Scientist: This site on threonylcarbamoyl-AMP synthase from Gammaproteobacteria mixes exposed hydrophobic side chains with acids and bases. How does a 64-residue minibinder cover the greasy parts while satisfying the charges beside them?

The target is: MLQLSSTQVTPVIAQGGVIAYPTEAVYGLGCDPDNDQAIEKLLAVKQRPWQKGLILVASSFEQLLPYVDVAQLTQAQLDFAHSKWPGPFTFVMPVKSHVSNKLRGEFDSIAVRVSAHPIVRELCDSLNKPLVSTSANLAGQDPVLTSRQILTDFADKIDALVLGDLGQQAQPSTIIDARSGLVLRNGQ

The starting binder is: MSEREELMEEVREFAADNMGVDADEIDSPSVAMEFMRAFIKQSGSEKAEELLRELYQLFAYDDN

Predicted complex (target, then binder):
């Protein structure tokens, strides 16, 4: 696999490549959310059923507007999400009807985050769109915490590793259901 | 019965007992989540919150 900076990796993603990149707590796998074949490749690498859905990470909420059905949210629900972002908070939000089942899973919702992690922000800014995000692990294994382990576990399985350091979070993001306000997973 | 099937039956029983909803109306995890969200909003039930968390944990979004 190629080892590239956050600004050099754009052509790999645009061509439907699957990449590994550092996130707040663990390495993530990602691809272009608008490329179904890239998403299929990512799911196959993880042996992940499409029914579970995937997370989108972005550098701004504007990048998420093509995927999130904001008409189904109140202003108070939106304000609450924006009070947490940018930050290690993932919100499960209503999804627009055209969004691929491979992203949304079997649900009427999509999990989204506006990340504060500099590498994630640089990736999304360079693409001018969100990135698919899932933990970098093979089926049944713990998420990968080092670039060396990415190069070992994902050799010949993915197209590039984005150079950079993990963030300073001890735990994966907090997950909140936007419509109910319920904390589904506490990251803190 | 699998852990997923047991949870779906628990949600159906809760909805029948507390919301008057027929079990066959809850035919997917997405619909189950919808009913639990509605009941939480209406009543603030600790049990409905627990079921919604379990549905999420077992069926969805277990990532970074």
């Amino acid at each position: 696999m190629l080892q590239l900076s956050s600004t050099q990796v754009t052509p790999v993603i645009a061509q439907g490549g699957v990449i590994a990149y550092p996130t707040e707590a663990v390495y993530g796998l990602g691809c272009d959310p608008d490329n179904d074949q890239a998403i299929e490749k990512l799911l196959a690498v993880k042996q992940r059923p499409w029914q579970k859905g995937l997370i989108l990470v972005a550098s701004s909420f504007e990048q998420l507007l093509p995927y999130v059905d904001v008409a189904q949210l109140t202003q108070a629900q939106l304000d609450f999400a924006h009070s947490k972002w940018p930050g290690p908070f993932t919100f499960v939000m209503p999804v627009k009807s055209h969004v691929s089942n491979k992203l949304r899973g079997e649900f009427d919702s999509i999990a989204v985050r506006v990340s504060a992690h500099p590498i994630v922000r640089e990736l999304c800014d360079s693409l001018n769109k969100p990135l698919v995000s899932t933990s970098a692990n093979l089926a049944g294994q713990d998420p990968v915490l080092t670039s060396r382990q990415i190069l070992t576990d994902f050799a010949d399985k993915i197209d590039a590793l984005v150079l950079g350091d993990l963030g300073q979070q001890a735990q994966p993001s907090t997950i909140i259901d936007a419509r109910s306000g319920l904390v589904l997973r506490n990251g803190q | 019965m699998s852990e997923r099937e047991e949870l779906m039956e628990e949600v159906r029983e809760f909805a029948a007992d507390n919301m008057g909803v027929d079990a066959d109306e809850i035919d997917s995890p997405s619909v189950a989540m919808e009913f639990m969200r509605a009941f939480i909003k209406q009543s603030g039930s600790e049990k409905a919150e627990e079921l919604l968390r379990e549905l999420y944990q077992l069926f969805a979004y277990d990532d970074n």

Colleague: It uses its second and third helices and its C-terminal tail. All structures and binding effects here come from computation, not measurement. Each variant is compared with the template, meaning the best design so far.

Scientist: Does the binder mutation L52Y sacrifice binding strength?

Colleague: No, predicted strength is preserved. On helix 3, Leu52 rests against target Leu182. Tyrosine keeps that contact, reaches target Leu184 and hydrogen-bonds to target Asp177. The additions bring no clear benefit, so the template stays.

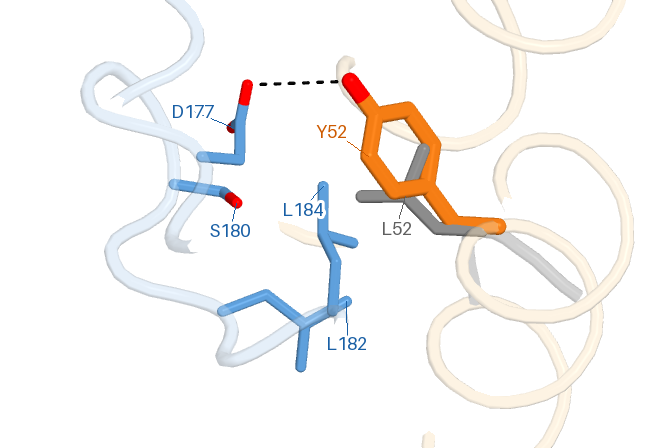
L52Y beside target Asp177, Leu182 and Leu184, with the old side chain gray, the new one orange and target residues blue. Dashes in these pictures mark polar contacts in a single prediction; the text goes by what most predictions agree on, which may be fewer bonds.

Scientist: Predict the consequence of I40G for target engagement.

Colleague: Probably weaker engagement. Neither residue at this helix 2 position makes a lasting target contact, but binder Arg37 loses its salt bridge to target Asp108. Flexible glycine may loosen the helix that presents it.

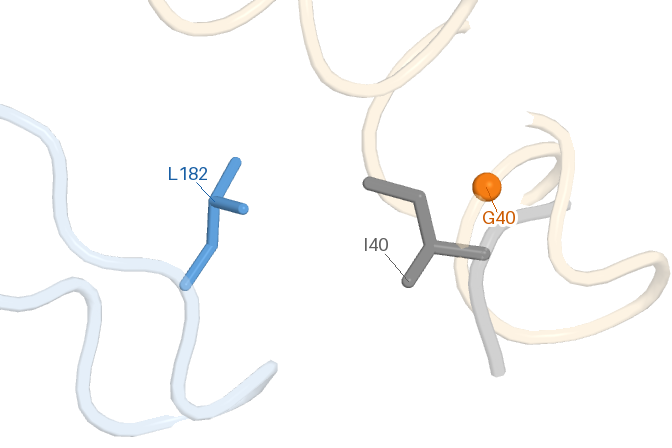
I40G with target Leu182.

Scientist: What's the binding verdict on Y56H?

Colleague: Indifferent: no real change is predicted. Tyr56 on helix 3 lies against target Val92 and Leu184, while histidine keeps only Leu184. A smaller ring seems sufficient, though the template retains tyrosine.

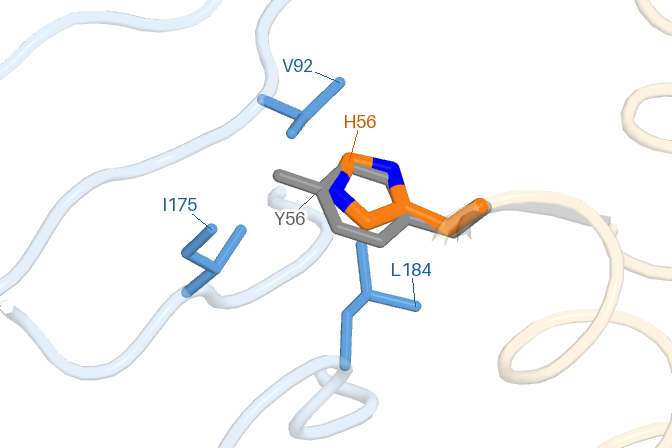
Y56H with target Val92, Ile175 and Leu184.

Scientist: Say whether F59K raises binding.

Colleague: It doesn't; it lowers predicted binding. Both side chains reach from helix 3 to target Phe107, and the lysine's backbone adds a hydrogen bond to target Arg48. However, binder Ala60 loses Phe107, and binder Arg53 loses target Leu184. A flexible, charged chain probably partners the target's ring less well than another ring does.

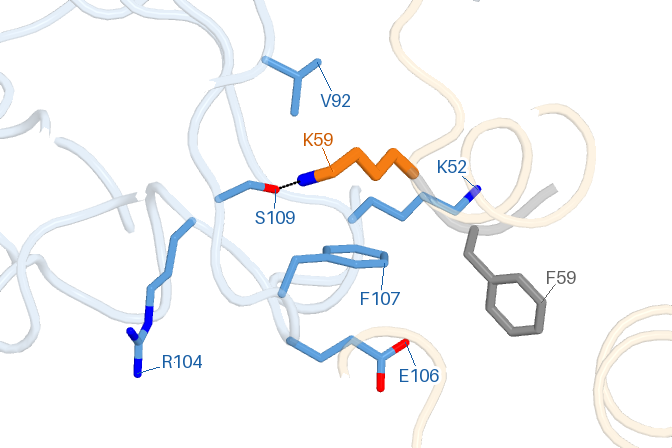
F59K with target Lys52, Glu106 and Phe107.

Scientist: Does the R53N variant show enhanced affinity over the template?

Colleague: No, predicted affinity is greatly diminished. Arg53 on helix 3 stretches across target Leu182 and Leu184 and hydrogen-bonds to the backbone of Val183 between them. Asparagine only grazes this segment, probably being too short and polar to cover it.

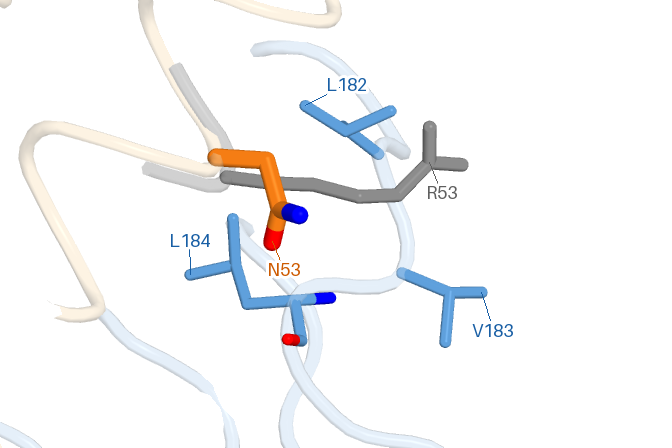
R53N with target Leu182, Val183 and Leu184.

Scientist: Is the D62K variant worse at binding than the template?

Colleague: Yes, it is predicted to be worse. Asp62 in the binder's tail forms salt bridges with target Arg48 and Lys52. Lysine forfeits them, and neighboring Asp63 loses its bridge to target Lys46. A positive charge likely fits poorly among these bases.

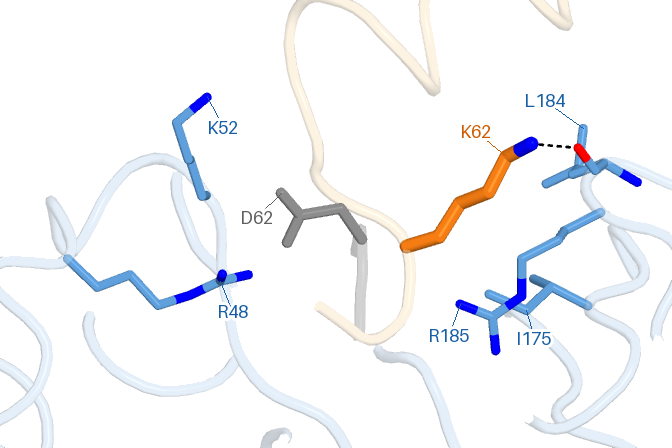
D62K with target Arg48, Lys52 and Arg185.

Scientist: Does A60M sacrifice binding strength?

Colleague: No, computed strength improves, and this becomes the template. Both residues touch target Phe107 from the end of helix 3. The longer methionine may cover that ring more fully, though the contacts alone don't establish why. The gain comes even as binder Tyr61 loses contact with target Gly53 and Val92.

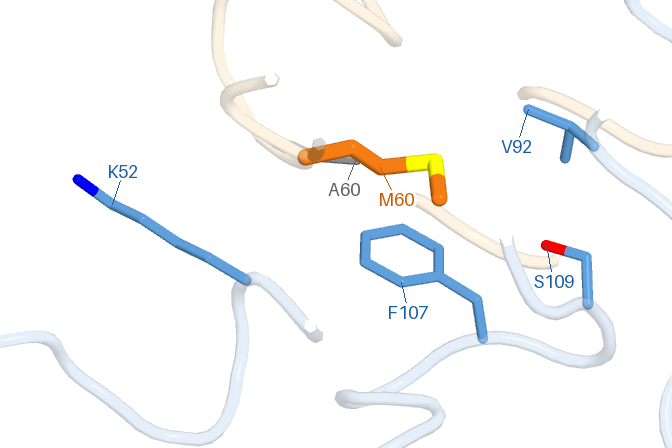
A60M with target Lys52, Val92 and Phe107.

Scientist: Predict the consequence of L52R together with D62E.

Colleague: Probably much weaker engagement. Binder Arg52 keeps leucine's contact with target Leu182 and forms a salt bridge to target Asp177. Binder Asp62 only skims the target in this template, whereas glutamate engages target Arg48, Ile55, Thr134 and Arg185. Meanwhile, binder Arg37 loses its bridge to Asp177, and binder Phe59 leaves target Phe107. New contacts may be displacing more useful ones, but neither mutation can be blamed alone.

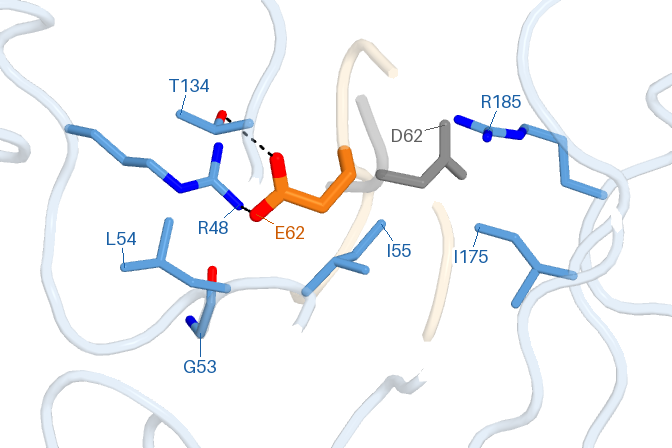
D62E with target Arg48, Ile55, Thr134 and Arg185.

Scientist: What's the binding verdict on R53I?

Colleague: Indifferent: modelled binding hardly changes, and arginine stays. Isoleucine gives up the hydrogen bond to target Val183 but still covers target Leu182 and Leu184. Set beside the asparagine result, this suggests that arginine's main contribution is nonpolar contact with those leucines.

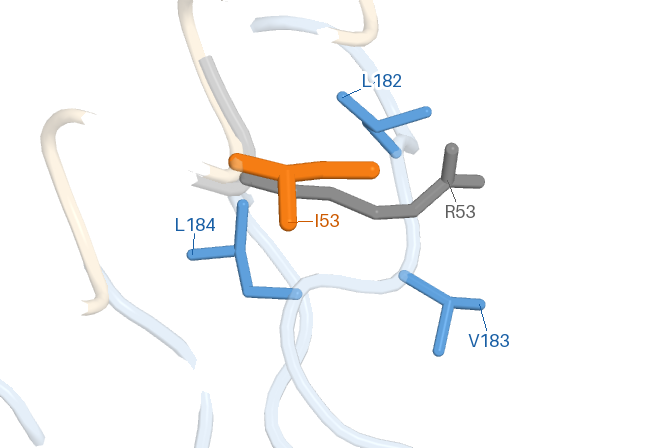
R53I with target Leu182, Val183 and Leu184.

Scientist: Say whether E34N raises binding.

Colleague: It does, by a large predicted margin, and it joins the template. Glu34 on helix 2 has no stable target contact, whereas asparagine hydrogen-bonds to target Asp108. Replacing an acid with a neutral amide plausibly removes repulsion while supplying a donor for that carboxylate.

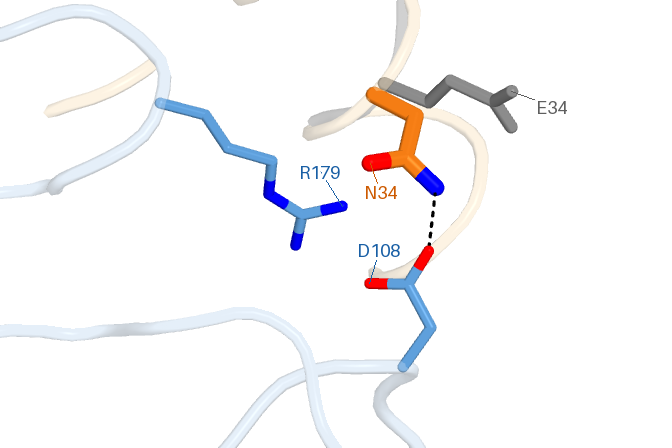
E34N with target Asp108 and Arg179.

Scientist: Does the N64Q variant show enhanced affinity over the template?

Colleague: No, expected affinity is comparable, so asparagine remains. Either amide at the binder's last position hydrogen-bonds to target Ser133 and sits against target Thr134 and Ser135. Glutamine exchanges a side-chain bond to target Arg113 for one to target Thr23 and drops a backbone bond to target Arg185, apparently an even trade.

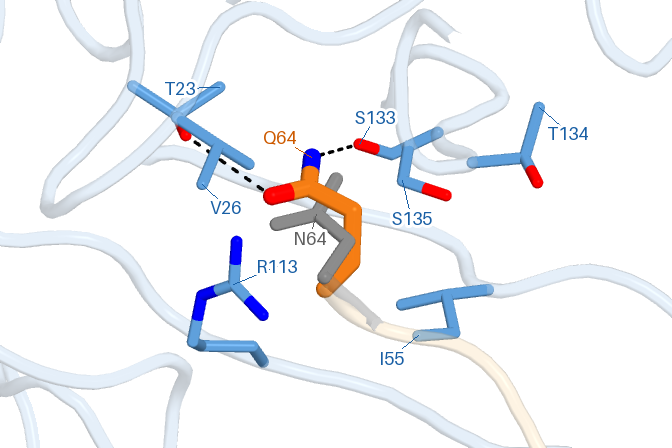
N64Q with target Thr23, Arg113, Ser133, Thr134 and Ser135.

Scientist: Is the M60S variant worse at binding than the template?

Colleague: Yes, it is computed to be worse. Serine still touches target Phe107 and adds a hydrogen bond to the backbone of target Lys52, while binder Asn64 loses bonds to target Arg113 and Arg185. With both alanine and serine trailing methionine, hydrophobic bulk seems useful here.

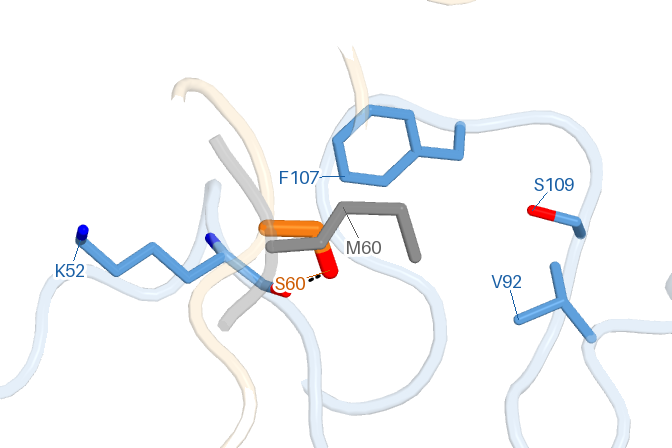
M60S with target Lys52, Val92 and Phe107.

Scientist: Does combining N34D and R53M sacrifice binding strength?

Colleague: Yes, a great deal of predicted strength is sacrificed. Binder Asp34 gains a salt bridge to target Arg179, but its charge now faces target Asp108 where asparagine offers a hydrogen bond. Binder Met53 keeps target Leu182 while losing Val183 and Leu184. Either change could hurt, and this variant cannot separate them.

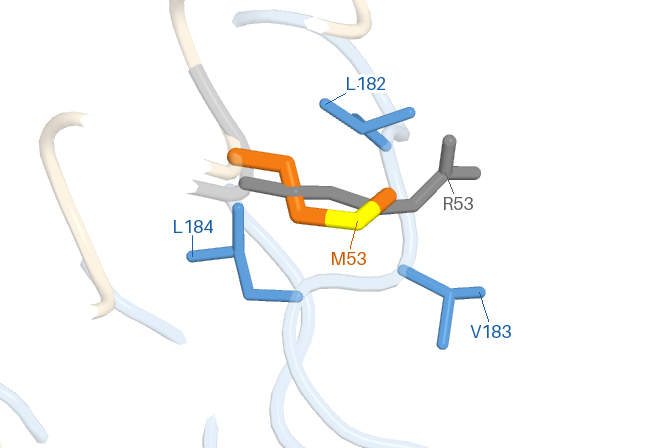
R53M with target Leu182, Val183 and Leu184.

Scientist: Predict the consequence of F59L for target engagement.

Colleague: Probably weaker engagement. Leucine still meets target Phe107, but nearby contacts shift, with binder Ser30 losing that ring and binder Pro29 losing target Glu106. Since lysine also falls short, phenylalanine's flat aromatic shape may matter beyond simple hydrophobicity.

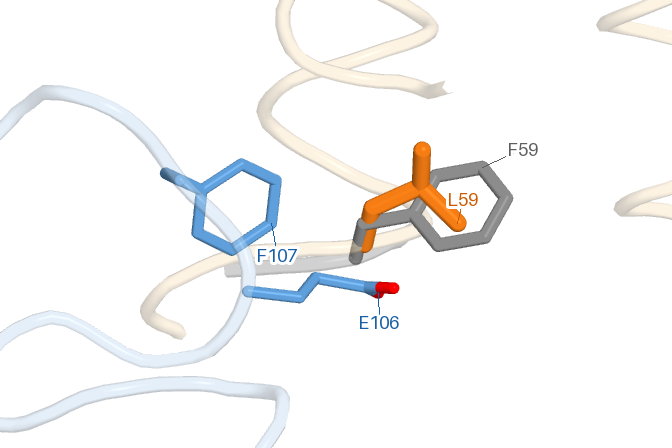
F59L with target Glu106 and Phe107.

Scientist: What's the binding verdict on P29Y?

Colleague: Unfavorable: much weaker binding is predicted. In this template, Pro29, early in helix 2, nestles against target Glu106 and Phe107. Tyrosine retains only Glu106. Proline's compact, rigid ring may both fit the surface and set up the helix.

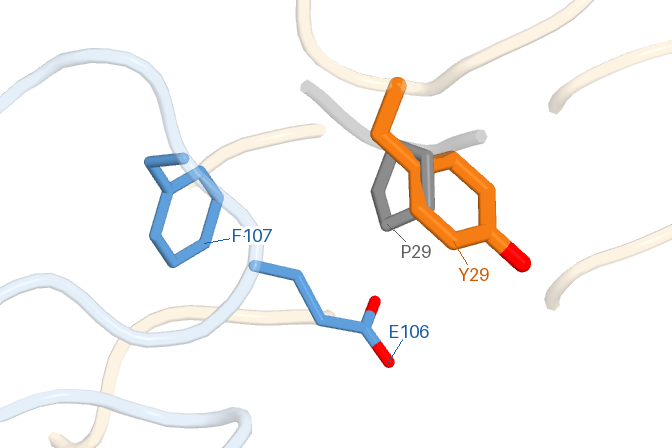
P29Y with target Glu106 and Phe107.

Scientist: Say whether S30N plus Y61G raises binding.

Colleague: It does in the prediction, and both are carried forward. On helix 2, Asn30 keeps serine's contact with target Phe107 and hydrogen bond to the backbone of target Asp108, and now also leans against Asp108. In the tail, Tyr61 by this stage offers only a backbone hydrogen bond to target Arg48, which glycine preserves. Closer packing or a freer tail could explain the gain, but neither mutation is tested alone.

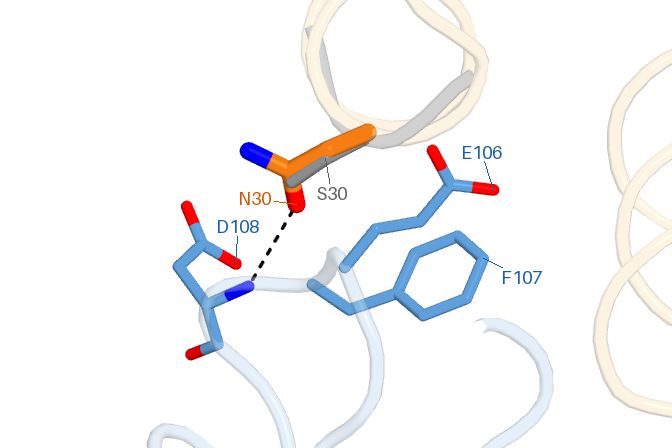
S30N with target Glu106, Phe107 and Asp108.

Scientist: Which design comes out best overall?

Colleague: That one, carrying S30N, E34N, A60M and Y61G. It is predicted to bind far better than the start, and its interface is modelled with confidence.

Its sequence is: MSEREELMEEVREFAADNMGVDADEIDSPNVAMNFMRAFIKQSGSEKAEELLRELYQLFMGDDN

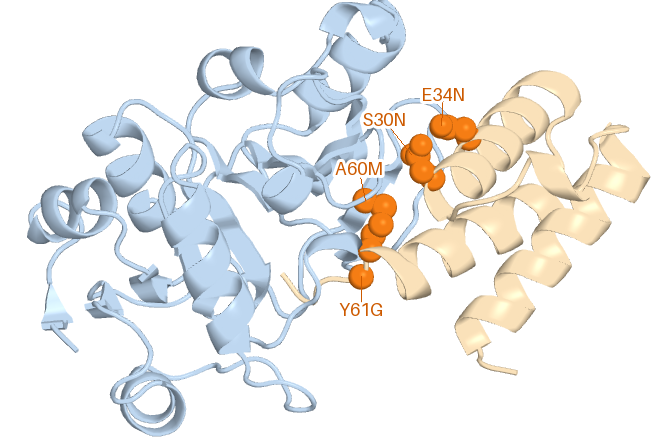
The final complex, with the target pale blue, the binder pale orange and side chains that differ from the start as orange spheres.

Scientist: So what does this target want from a binder?

Colleague: The predictions favor covering two hydrophobic patches. Around target Phe107, they prefer proline at binder position 29, an aromatic ring at 59 and methionine's bulk at 60, although Phe59 has no steady target contact in the final model and may act indirectly. Across target Leu182 and Leu184, binder position 53 needs a side chain that reaches both, as arginine and isoleucine do.

Near target Asp108, they favor a neutral amide at binder position 34, and possibly at 30. In the tail, aspartate at 62 suits the target's basic residues. Binder positions 52, 56 and 64 tolerate the single mutations tried, and 61 can lose its ring, at least alongside Asn30.

They disfavor an acid at binder position 34, lysine at 62, short polar residues at 53 or 60, tyrosine at 29 and glycine at 40. Be wary, too, of new salt bridges that come at the expense of existing contacts.